Scientist: The target is small ribosomal subunit protein uS10 from the TACK group, possibly just one domain of it.

Target sequence: MTEILRIELVSVNPESLEKVSRMFKEIADKMGVRVKGPIPLPTKRLRVTALRNPSGEGTNRYDKYELRIHKRIIDIPNPDERYIRSIMGITLPDDVKISIVLM

Starting nanobody, numbered sequentially along its chain: DVQLQASGGGSVQAGGSLRLSCVASQNIGSFSELGWYRQVPGSQRERVALIRKQIEIIAGSVEGRFTISRDNAKNSIYLQMNNLKPEDSAVYYCRADGGHKYWGQGTQVTVSS

In silico complex, binder last:
Amino acid sequence: MTEILRIELVSVNPESLEKVSRMFKEIADKMGVRVKGPIPLPTKRLRVTALRNPSGEGTNRYDKYELRIHKRIIDIPNPDERYIRSIMGITLPDDVKISIVLM
Amino acid sequence: DVQLQASGGGSVQAGGSLRLSCVASQNIGSFSELGWYRQVPGSQRERVALIRKQIEIIAGSVEGRFTISRDNAKNSIYLQMNNLKPEDSAVYYCRADGGHKYWGQGTQVTVSS
Repeated sequence: MTEILRIELVSVNPESLEKVSRMFKEIADKMGVRVKGPIPLPTKRLRVTALRNPSGEGTNRYDKYELRIHKRIIDIPNPDERYIRSIMGITLPDDVKISIVLM
Repeated sequence: DVQLQASGGGSVQAGGSLRLSCVASQNIGSFSELGWYRQVPGSQRERVALIRKQIEIIAGSVEGRFTISRDNAKNSIYLQMNNLKPEDSAVYYCRADGGHKYWGQGTQVTVSS
């Protein structure tokens, strides 16, 4: 049996990401479910330069913005259906996106 | 009673793309789970993709090729299907769950090699 449940956690807020990662691992630990990870993936950086509100002052000012998107992966070999049901029912911070693939 | 209207199916060559739509008769924000299933004749319906809050589940056989999305303002759920393969041929059903399970009527997708 070689099924793997891959959980990808994505957030711009690293504290929320870490909190959710711990919750998923704690649930697995309580159920005796073997877990690989959380493994951090490279942070994606989106950079934009935007003209600050063009005023009538005769000068243009630019703001530079950087959005950092943090990612974690948790792999669970031979996943337990009870675990899947448990993680789908928990309350999560709004700023964490979770993608699950059952391979 | 909730009605789900699925559309967007059709025939396409392998490697092609289709976008399925499912329009609900009421606010889809009231459902705890939304998704797409598919069924080949003689088999049980299988889960393709689901959304539950911030959690998405996607079948490994379509990962990287199919994307589920929702538009609460249009009471709609979508399935973007890229790089289609003949084994993706099936009737696709949308589903909403909020205590009761509601199914759309299905839309046929046929992928020829």

Colleague: All structures and binding effects here are predicted by computation, not measured in a laboratory.

Scientist: Is predicted binding lost with the binder edits p.Arg52Leu, p.Lys53Glu and p.Ile58Ala?

Colleague: Yes, it declines sharply, and no reliable complex emerges. In the starting binder's CDR2 loop, Arg52 touches target Met88 and hydrogen-bonds to its backbone, Lys53 grazes target Ile90, and Ile58 rests on target Val101 while bonding backbone to backbone with Ile100. Losing arginine's donor and isoleucine's bulk could both matter.

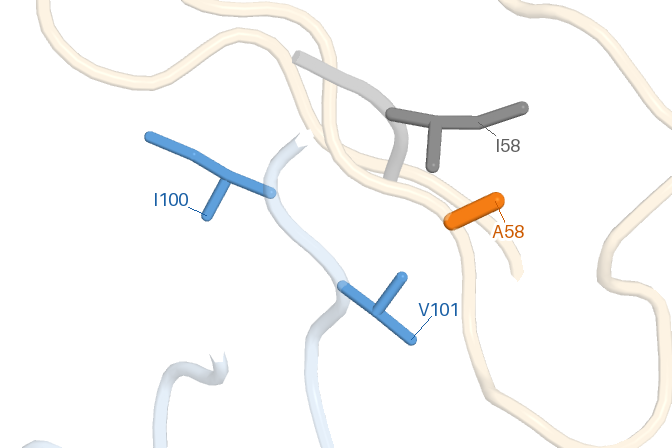
The p.Ile58Ala edit near target Ile100 and Val101, with the old side chain gray, the new one orange and target residues blue. Only one of the repeated predictions is pictured each time, with dashes for its possible hydrogen bonds; the text follows the consensus of the predictions, so the two can differ.

Scientist: Is p.Ile55Leu with p.Glu56Gln a predicted upgrade?

Colleague: No, a large downgrade, with no dependable placement. Binder Ile55 sits among target Met88, Leu92, Ile98 and Ile100, while binder Glu56 pairs its backbone with the last two. Leucine branches differently and glutamine drops a charge, but the old contacts don't explain so large a loss.

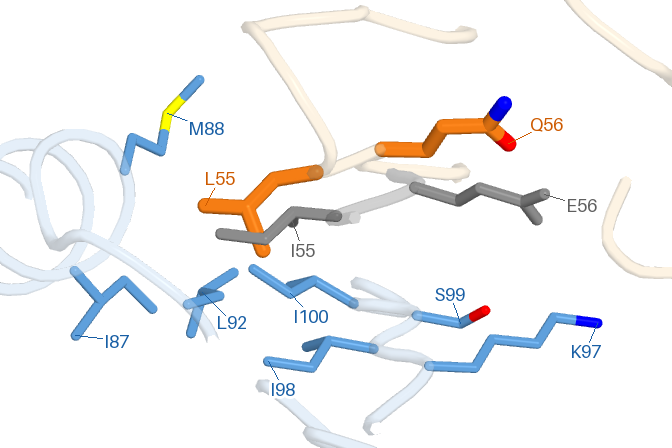
The p.Ile55Leu and p.Glu56Gln edits near target Met88, Leu92, Ile98 and Ile100.

Scientist: Where does p.Ile55Thr with p.Ile58Phe stand against the best design so far?

Colleague: Far behind in predicted binding, and its position is uncertain. Threonine brings a hydroxyl to that oily target patch, which plausibly costs more than placing a ring where binder Ile58 meets target Val101.

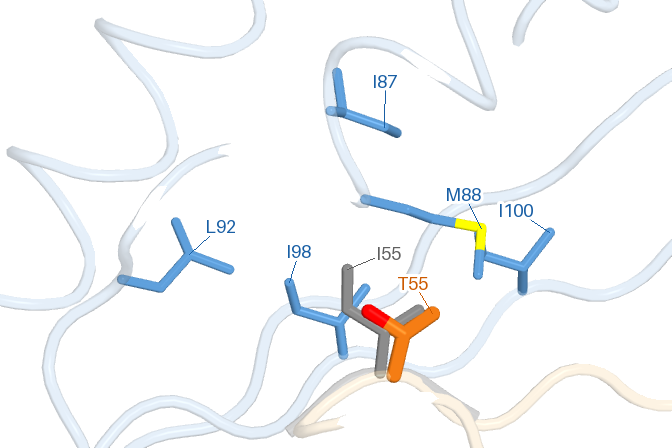
The p.Ile55Thr edit near target Met88, Leu92, Ile98 and Ile100.

Scientist: Tell me whether p.Ile55Leu, p.Ile57Ser and p.Ile58Leu together gain or lose predicted affinity.

Colleague: They lose a great deal, leaving no trustworthy complex. Binder Ile57 covers target Met88 and Ile100, a job that small, polar serine probably does poorly. The leucines also reshape neighboring hydrophobic contacts, so the blame can't be assigned.

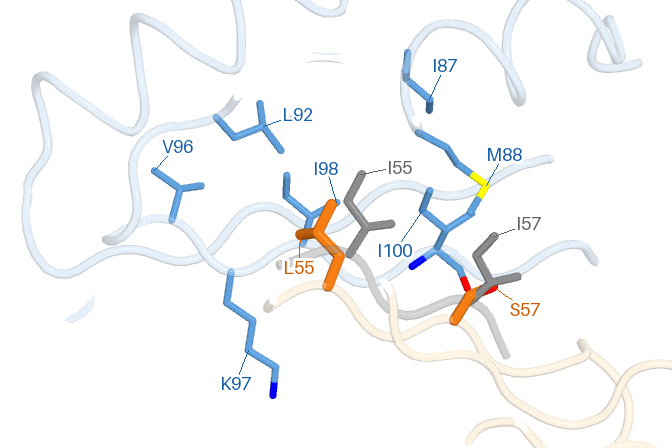
The p.Ile55Leu and p.Ile57Ser edits, laid onto the earlier design's pose, near target Met88, Leu92, Ile98 and Ile100.

Scientist: Is modelled binding lost with p.Glu56Asn and p.Ala59Val?

Colleague: Yes, it falls steeply, with no settled arrangement. Binder Glu56 bonds to the target's strand through its backbone, and Ala59 only brushes target Leu102. Asparagine is less inclined to form strands and valine needs more room, so either might upset the pairing.

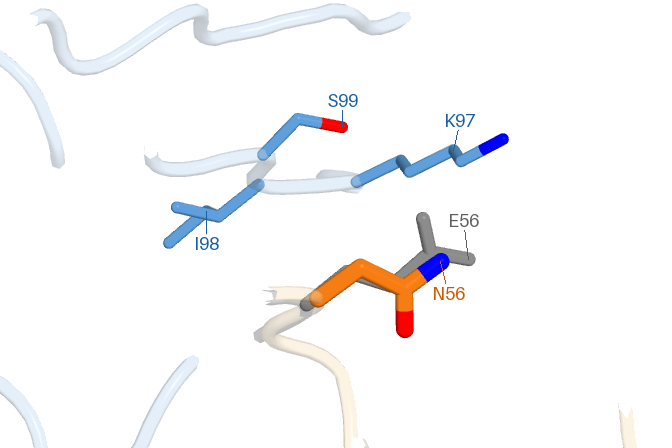
The p.Glu56Asn edit near target Lys97, Ile98 and Ser99.

Scientist: Is p.Arg52Lys with p.Ile57Leu an upgrade?

Colleague: Yes, a predicted upgrade, and it becomes the best design so far. Binder Lys52 keeps arginine's contact and hydrogen bond with target Met88. Leu57 stays on target Ile100 but leaves Met88, which binder Leu50 now touches. Binder Glu33, in CDR1, gains a salt bridge with target Arg85, although framework Arg47 comes near that same positive charge. The pair may let the binder settle more favorably against the target's helix.

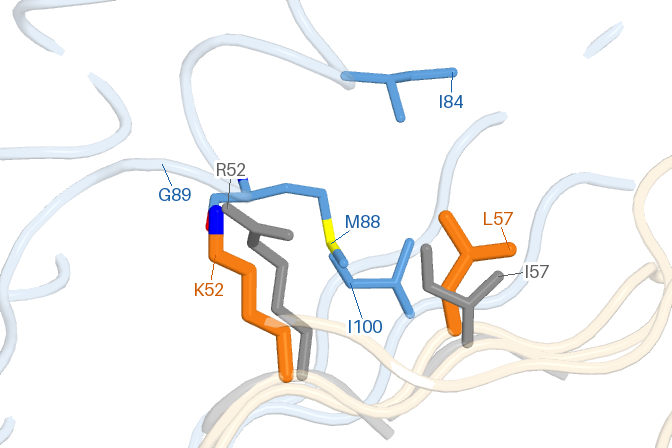
The p.Ile57Leu and p.Arg52Lys edits near target Ile84, Met88, Gly89 and Ile100.

Scientist: Where does adding p.Glu33Tyr and p.Gln54Trp leave it?

Colleague: Far behind in the predictions, without a credible complex. Tyrosine cannot replace binder Glu33's salt bridge to target Arg85. Binder Gln54 hydrogen-bonds to the backbone of target Leu92 and Pro93 and lies against Leu92 and Val96, where tryptophan may be too bulky.

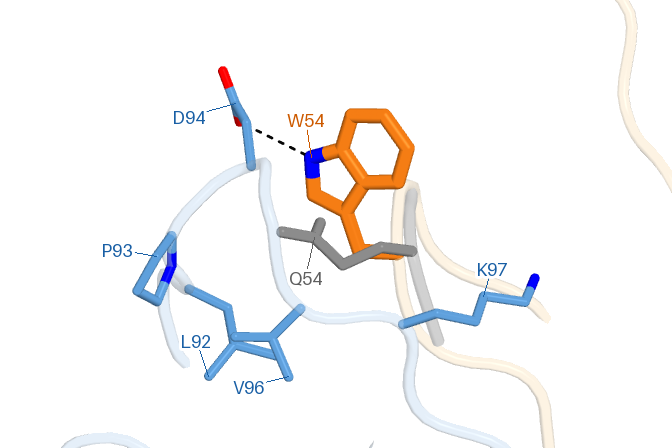
The p.Gln54Trp edit near target Leu92, Pro93, Asp94 and Val96.

Scientist: Do p.Leu50Tyr, p.Ile55Phe and p.Leu57Tyr gain or lose affinity?

Colleague: They are predicted to lose heavily. Binder Tyr50 and Tyr57 keep the leucines' contacts with target Met88 and Ile100, and Phe55 extends its reach to target Phe24 and Ile87. Yet the salt bridges from binder Glu33 to target Arg85 and binder Arg47 to target Glu81 disappear. The rings may shift the binder, trading charge pairing for hydrophobic contact.

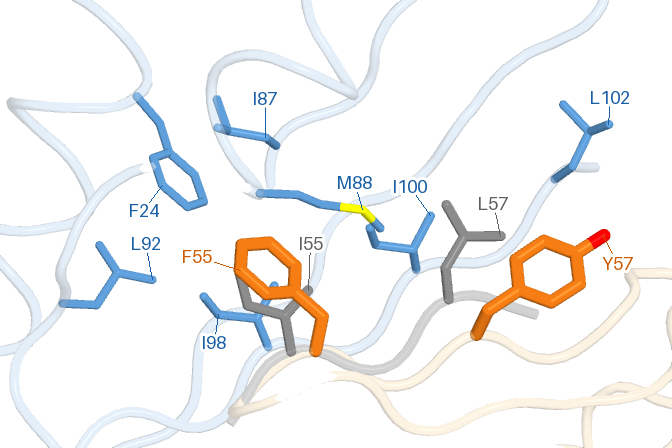
The p.Ile55Phe and p.Leu57Tyr edits near target Phe24, Ile87, Met88 and Ile100.

Scientist: Is computed binding lost with p.Ile55Val and p.Leu57His?

Colleague: Yes, it drops severely, and the placement is unreliable. Valine offers less bulk to the target patch around Leu92 and Ile98, while histidine puts a polar ring by target Ile100. Both could weaken the hydrophobic center.

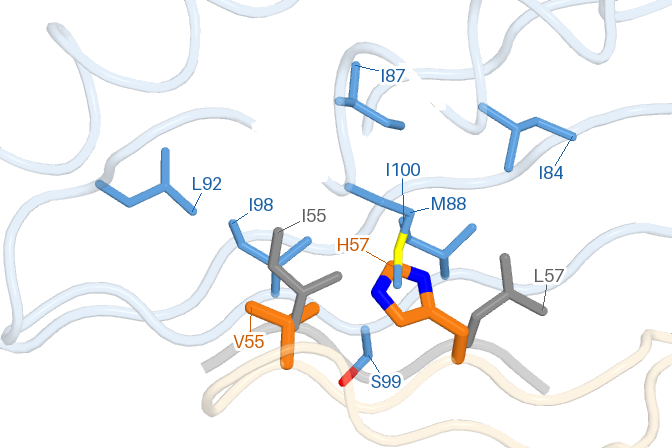
The p.Ile55Val and p.Leu57His edits, laid onto the earlier design's pose, near target Met88, Leu92, Ile98 and Ile100.

Scientist: Are p.Gln54Arg, p.Glu56Met and p.Leu57Phe an upgrade?

Colleague: No, a large predicted downgrade. Binder Arg54 keeps glutamine's hydrogen bonds and gains a salt bridge with target Asp94, but stops resting against Leu92 and Val96. Met56 preserves the backbone pairing, and Phe57 adds target Leu102 to its Ile100 contact. These contacts don't readily explain the loss.

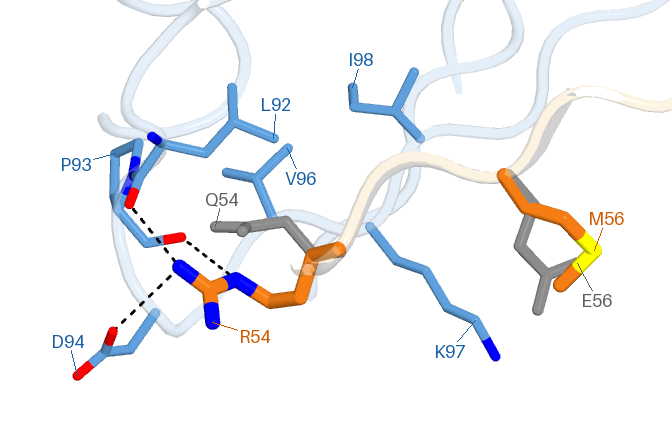
The p.Gln54Arg and p.Glu56Met edits near target Leu92, Pro93, Asp94 and Ile98.

Scientist: How do p.Leu50Ala, p.Glu56Gln and p.Leu57Tyr compare with the best design so far?

Colleague: They come far behind in modelled binding. Binder Ala50 hardly reaches target Met88, Gln56 keeps the backbone pairing, and Tyr57 spreads from target Ile100 onto Ile84, Met88 and Leu102. Binder Glu33 loses its bridge to target Arg85. The wider ring contact seems not to repay these losses.

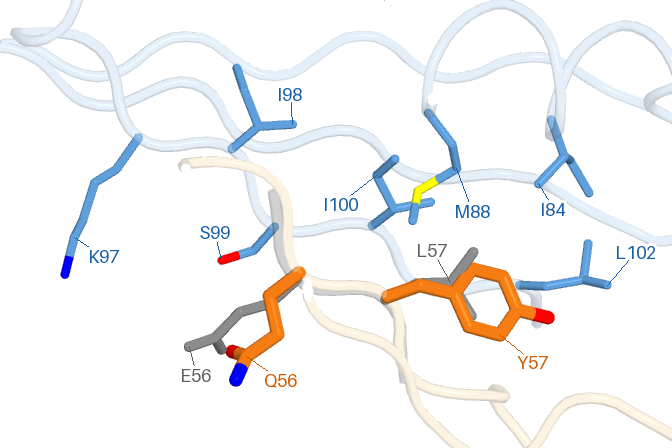
The p.Glu56Gln and p.Leu57Tyr edits near target Ile84, Met88, Ile100 and Leu102.

Scientist: Tell me whether p.Gln54Asn with p.Ile55Met gains or loses affinity.

Colleague: Neither; predicted affinity is about unchanged, and the edits aren't kept. The shorter binder Asn54 hydrogen-bonds to the backbone of target Pro93 and Val96, instead of Leu92 and Pro93, and gives up glutamine's packing. Met55 retains isoleucine's contacts and adds target Ile87, perhaps because it flexes to fit. Binder Glu56 also gains a salt bridge with target Lys97.

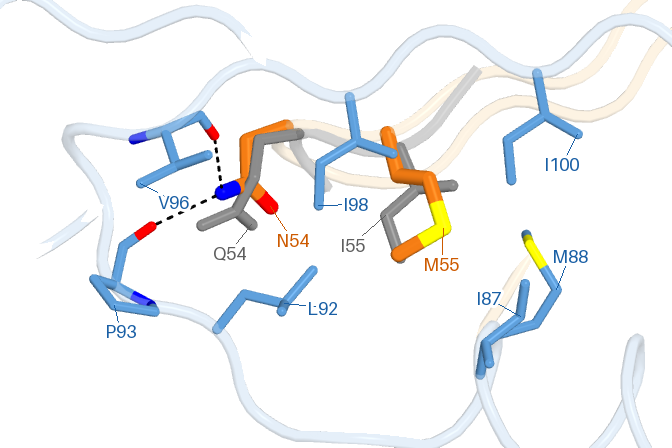
The p.Gln54Asn and p.Ile55Met edits near target Ile87, Met88, Pro93 and Val96.

Scientist: Is binding lost with p.Lys52Arg, p.Ile58Tyr and p.His100Arg?

Colleague: No, it's predicted to be roughly preserved, and the best design so far stands. Binder Arg52 still touches target Met88, but loses the hydrogen bond and nears the like charge of target Arg85. Tyr58 leaves target Val101 while keeping backbone bonds to Ile100 and Leu102, and Leu57 gains contact with Met88. The binder's position 100, in CDR3, makes no lasting contact either way. The Val101 contact at position 58 appears dispensable here.

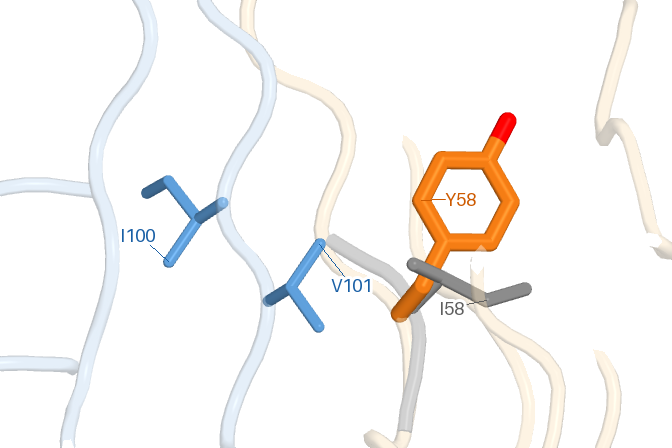
The p.Ile58Tyr edit near target Ile100 and Val101.

Scientist: Are p.Glu33Pro, p.Leu50Pro and p.Glu56Leu an upgrade?

Colleague: No, a severe predicted downgrade, with no convincing complex. The edits remove the binder side chains that meet target Arg85 and Met88, and the charge at position 56. Proline also lacks a backbone hydrogen-bond donor and could distort the nanobody's own strands.

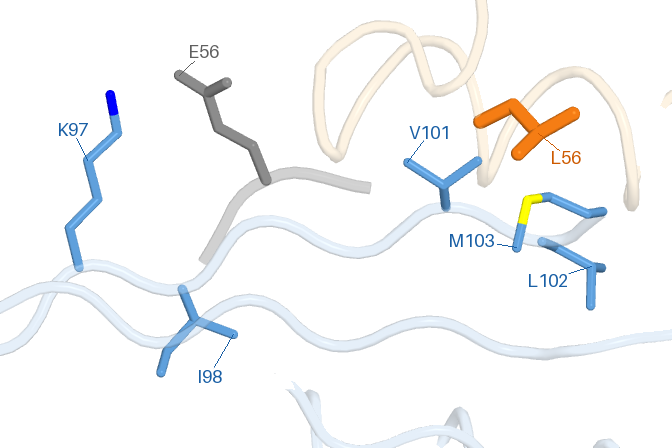
The p.Glu56Leu edit, laid onto the earlier design's pose, near target Lys97, Ile98 and Val101.

Scientist: Where do p.Gly29Val, p.Ser32Tyr and p.Gln54Asn stand?

Colleague: Ahead in predicted binding, so all are carried forward. Binder Asn54 again trades glutamine's packing and Leu92 bond for hydrogen bonds to the backbone of target Pro93 and Val96. Binder Glu33 now also touches target Met88, while Lys52 loses its hydrogen bond there. CDR1 positions 29 and 32 have no persistent target contact before or after, though they might shape that loop. Asparagine brought no net gain alongside Met55, so it can't take sole credit.

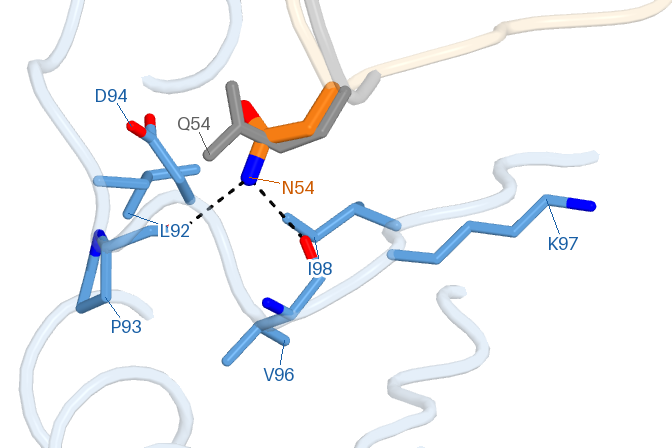
The p.Gln54Asn edit near target Leu92, Pro93, Val96 and Ile98.

Scientist: Does p.Leu57Phe with p.Ile58Thr gain or lose affinity?

Colleague: It loses predicted affinity and isn't kept. Binder Phe57 touches target Leu102 as well as Ile100, while Thr58 keeps its backbone bonds but leaves target Val101. Since Tyr58 gave up that contact without net harm, the ring at 57 is the likelier culprit, though this is an inference.

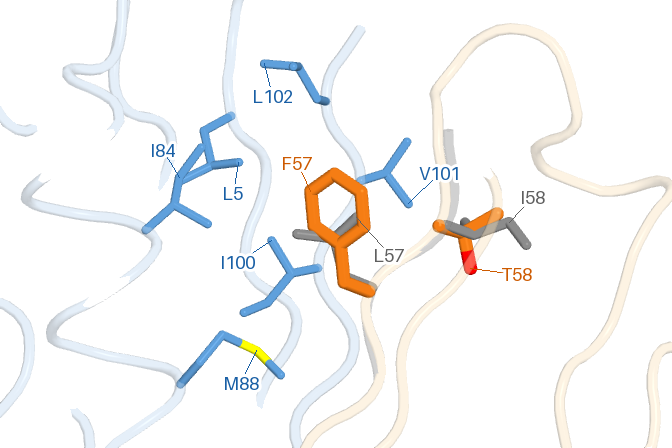
The p.Ile58Thr and p.Leu57Phe edits near target Ile100, Val101 and Leu102.

Scientist: Which design is best overall?

Colleague: The one carrying p.Gly29Val, p.Ser32Tyr, p.Arg52Lys, p.Gln54Asn and p.Ile57Leu. It is predicted to bind far better than the start, with a confidently modelled interface.

Its sequence: DVQLQASGGGSVQAGGSLRLSCVASQNIVSFYELGWYRQVPGSQRERVALIKKNIELIAGSVEGRFTISRDNAKNSIYLQMNNLKPEDSAVYYCRADGGHKYWGQGTQVTVSS

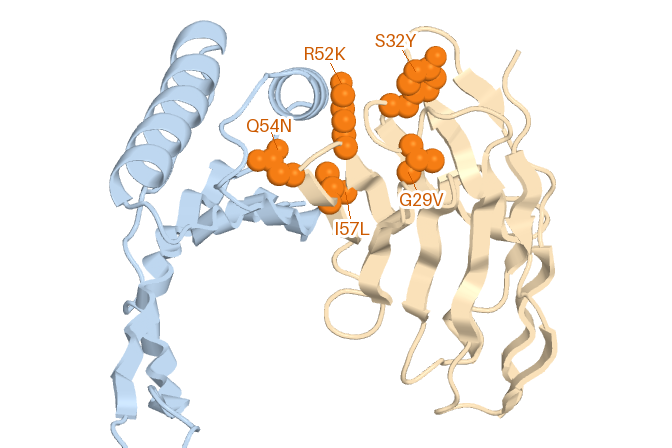
The whole final complex, with the target pale blue, the binder pale orange and side chains that differ from the start as orange spheres.

Scientist: What does this target want from a binder?

Colleague: The predictions favor a binder strand, through positions 54, 56, 58 and 60, that pairs its backbone with target Ile98, Ile100 and Leu102. Beside it, they favor nonaromatic hydrophobic side chains: isoleucine or methionine at 55 for the patch of target Met88, Leu92, Ile98 and Ile100, leucine at 57 against Ile100, and leucine at 50 against Met88.

Around that center, they favor a small amide at binder position 54 for the target's loop backbone, lysine or arginine at 52 beside Met88, and glutamate retained at 56. Binder Glu33 and Arg47 supply opposite charges to target Arg85 and Glu81, although binder Arg47 and Arg95 remain close to Arg85's like charge. Isoleucine or tyrosine serves at 58.

They disfavor rings or polar residues at 57, smaller side chains at 55, bulky ones at 54, prolines at 33 and 50, and losing the Glu33 salt bridge. Every edit came in combination, so these preferences are inferred, and extra contacts alone are no sign of stronger predicted binding.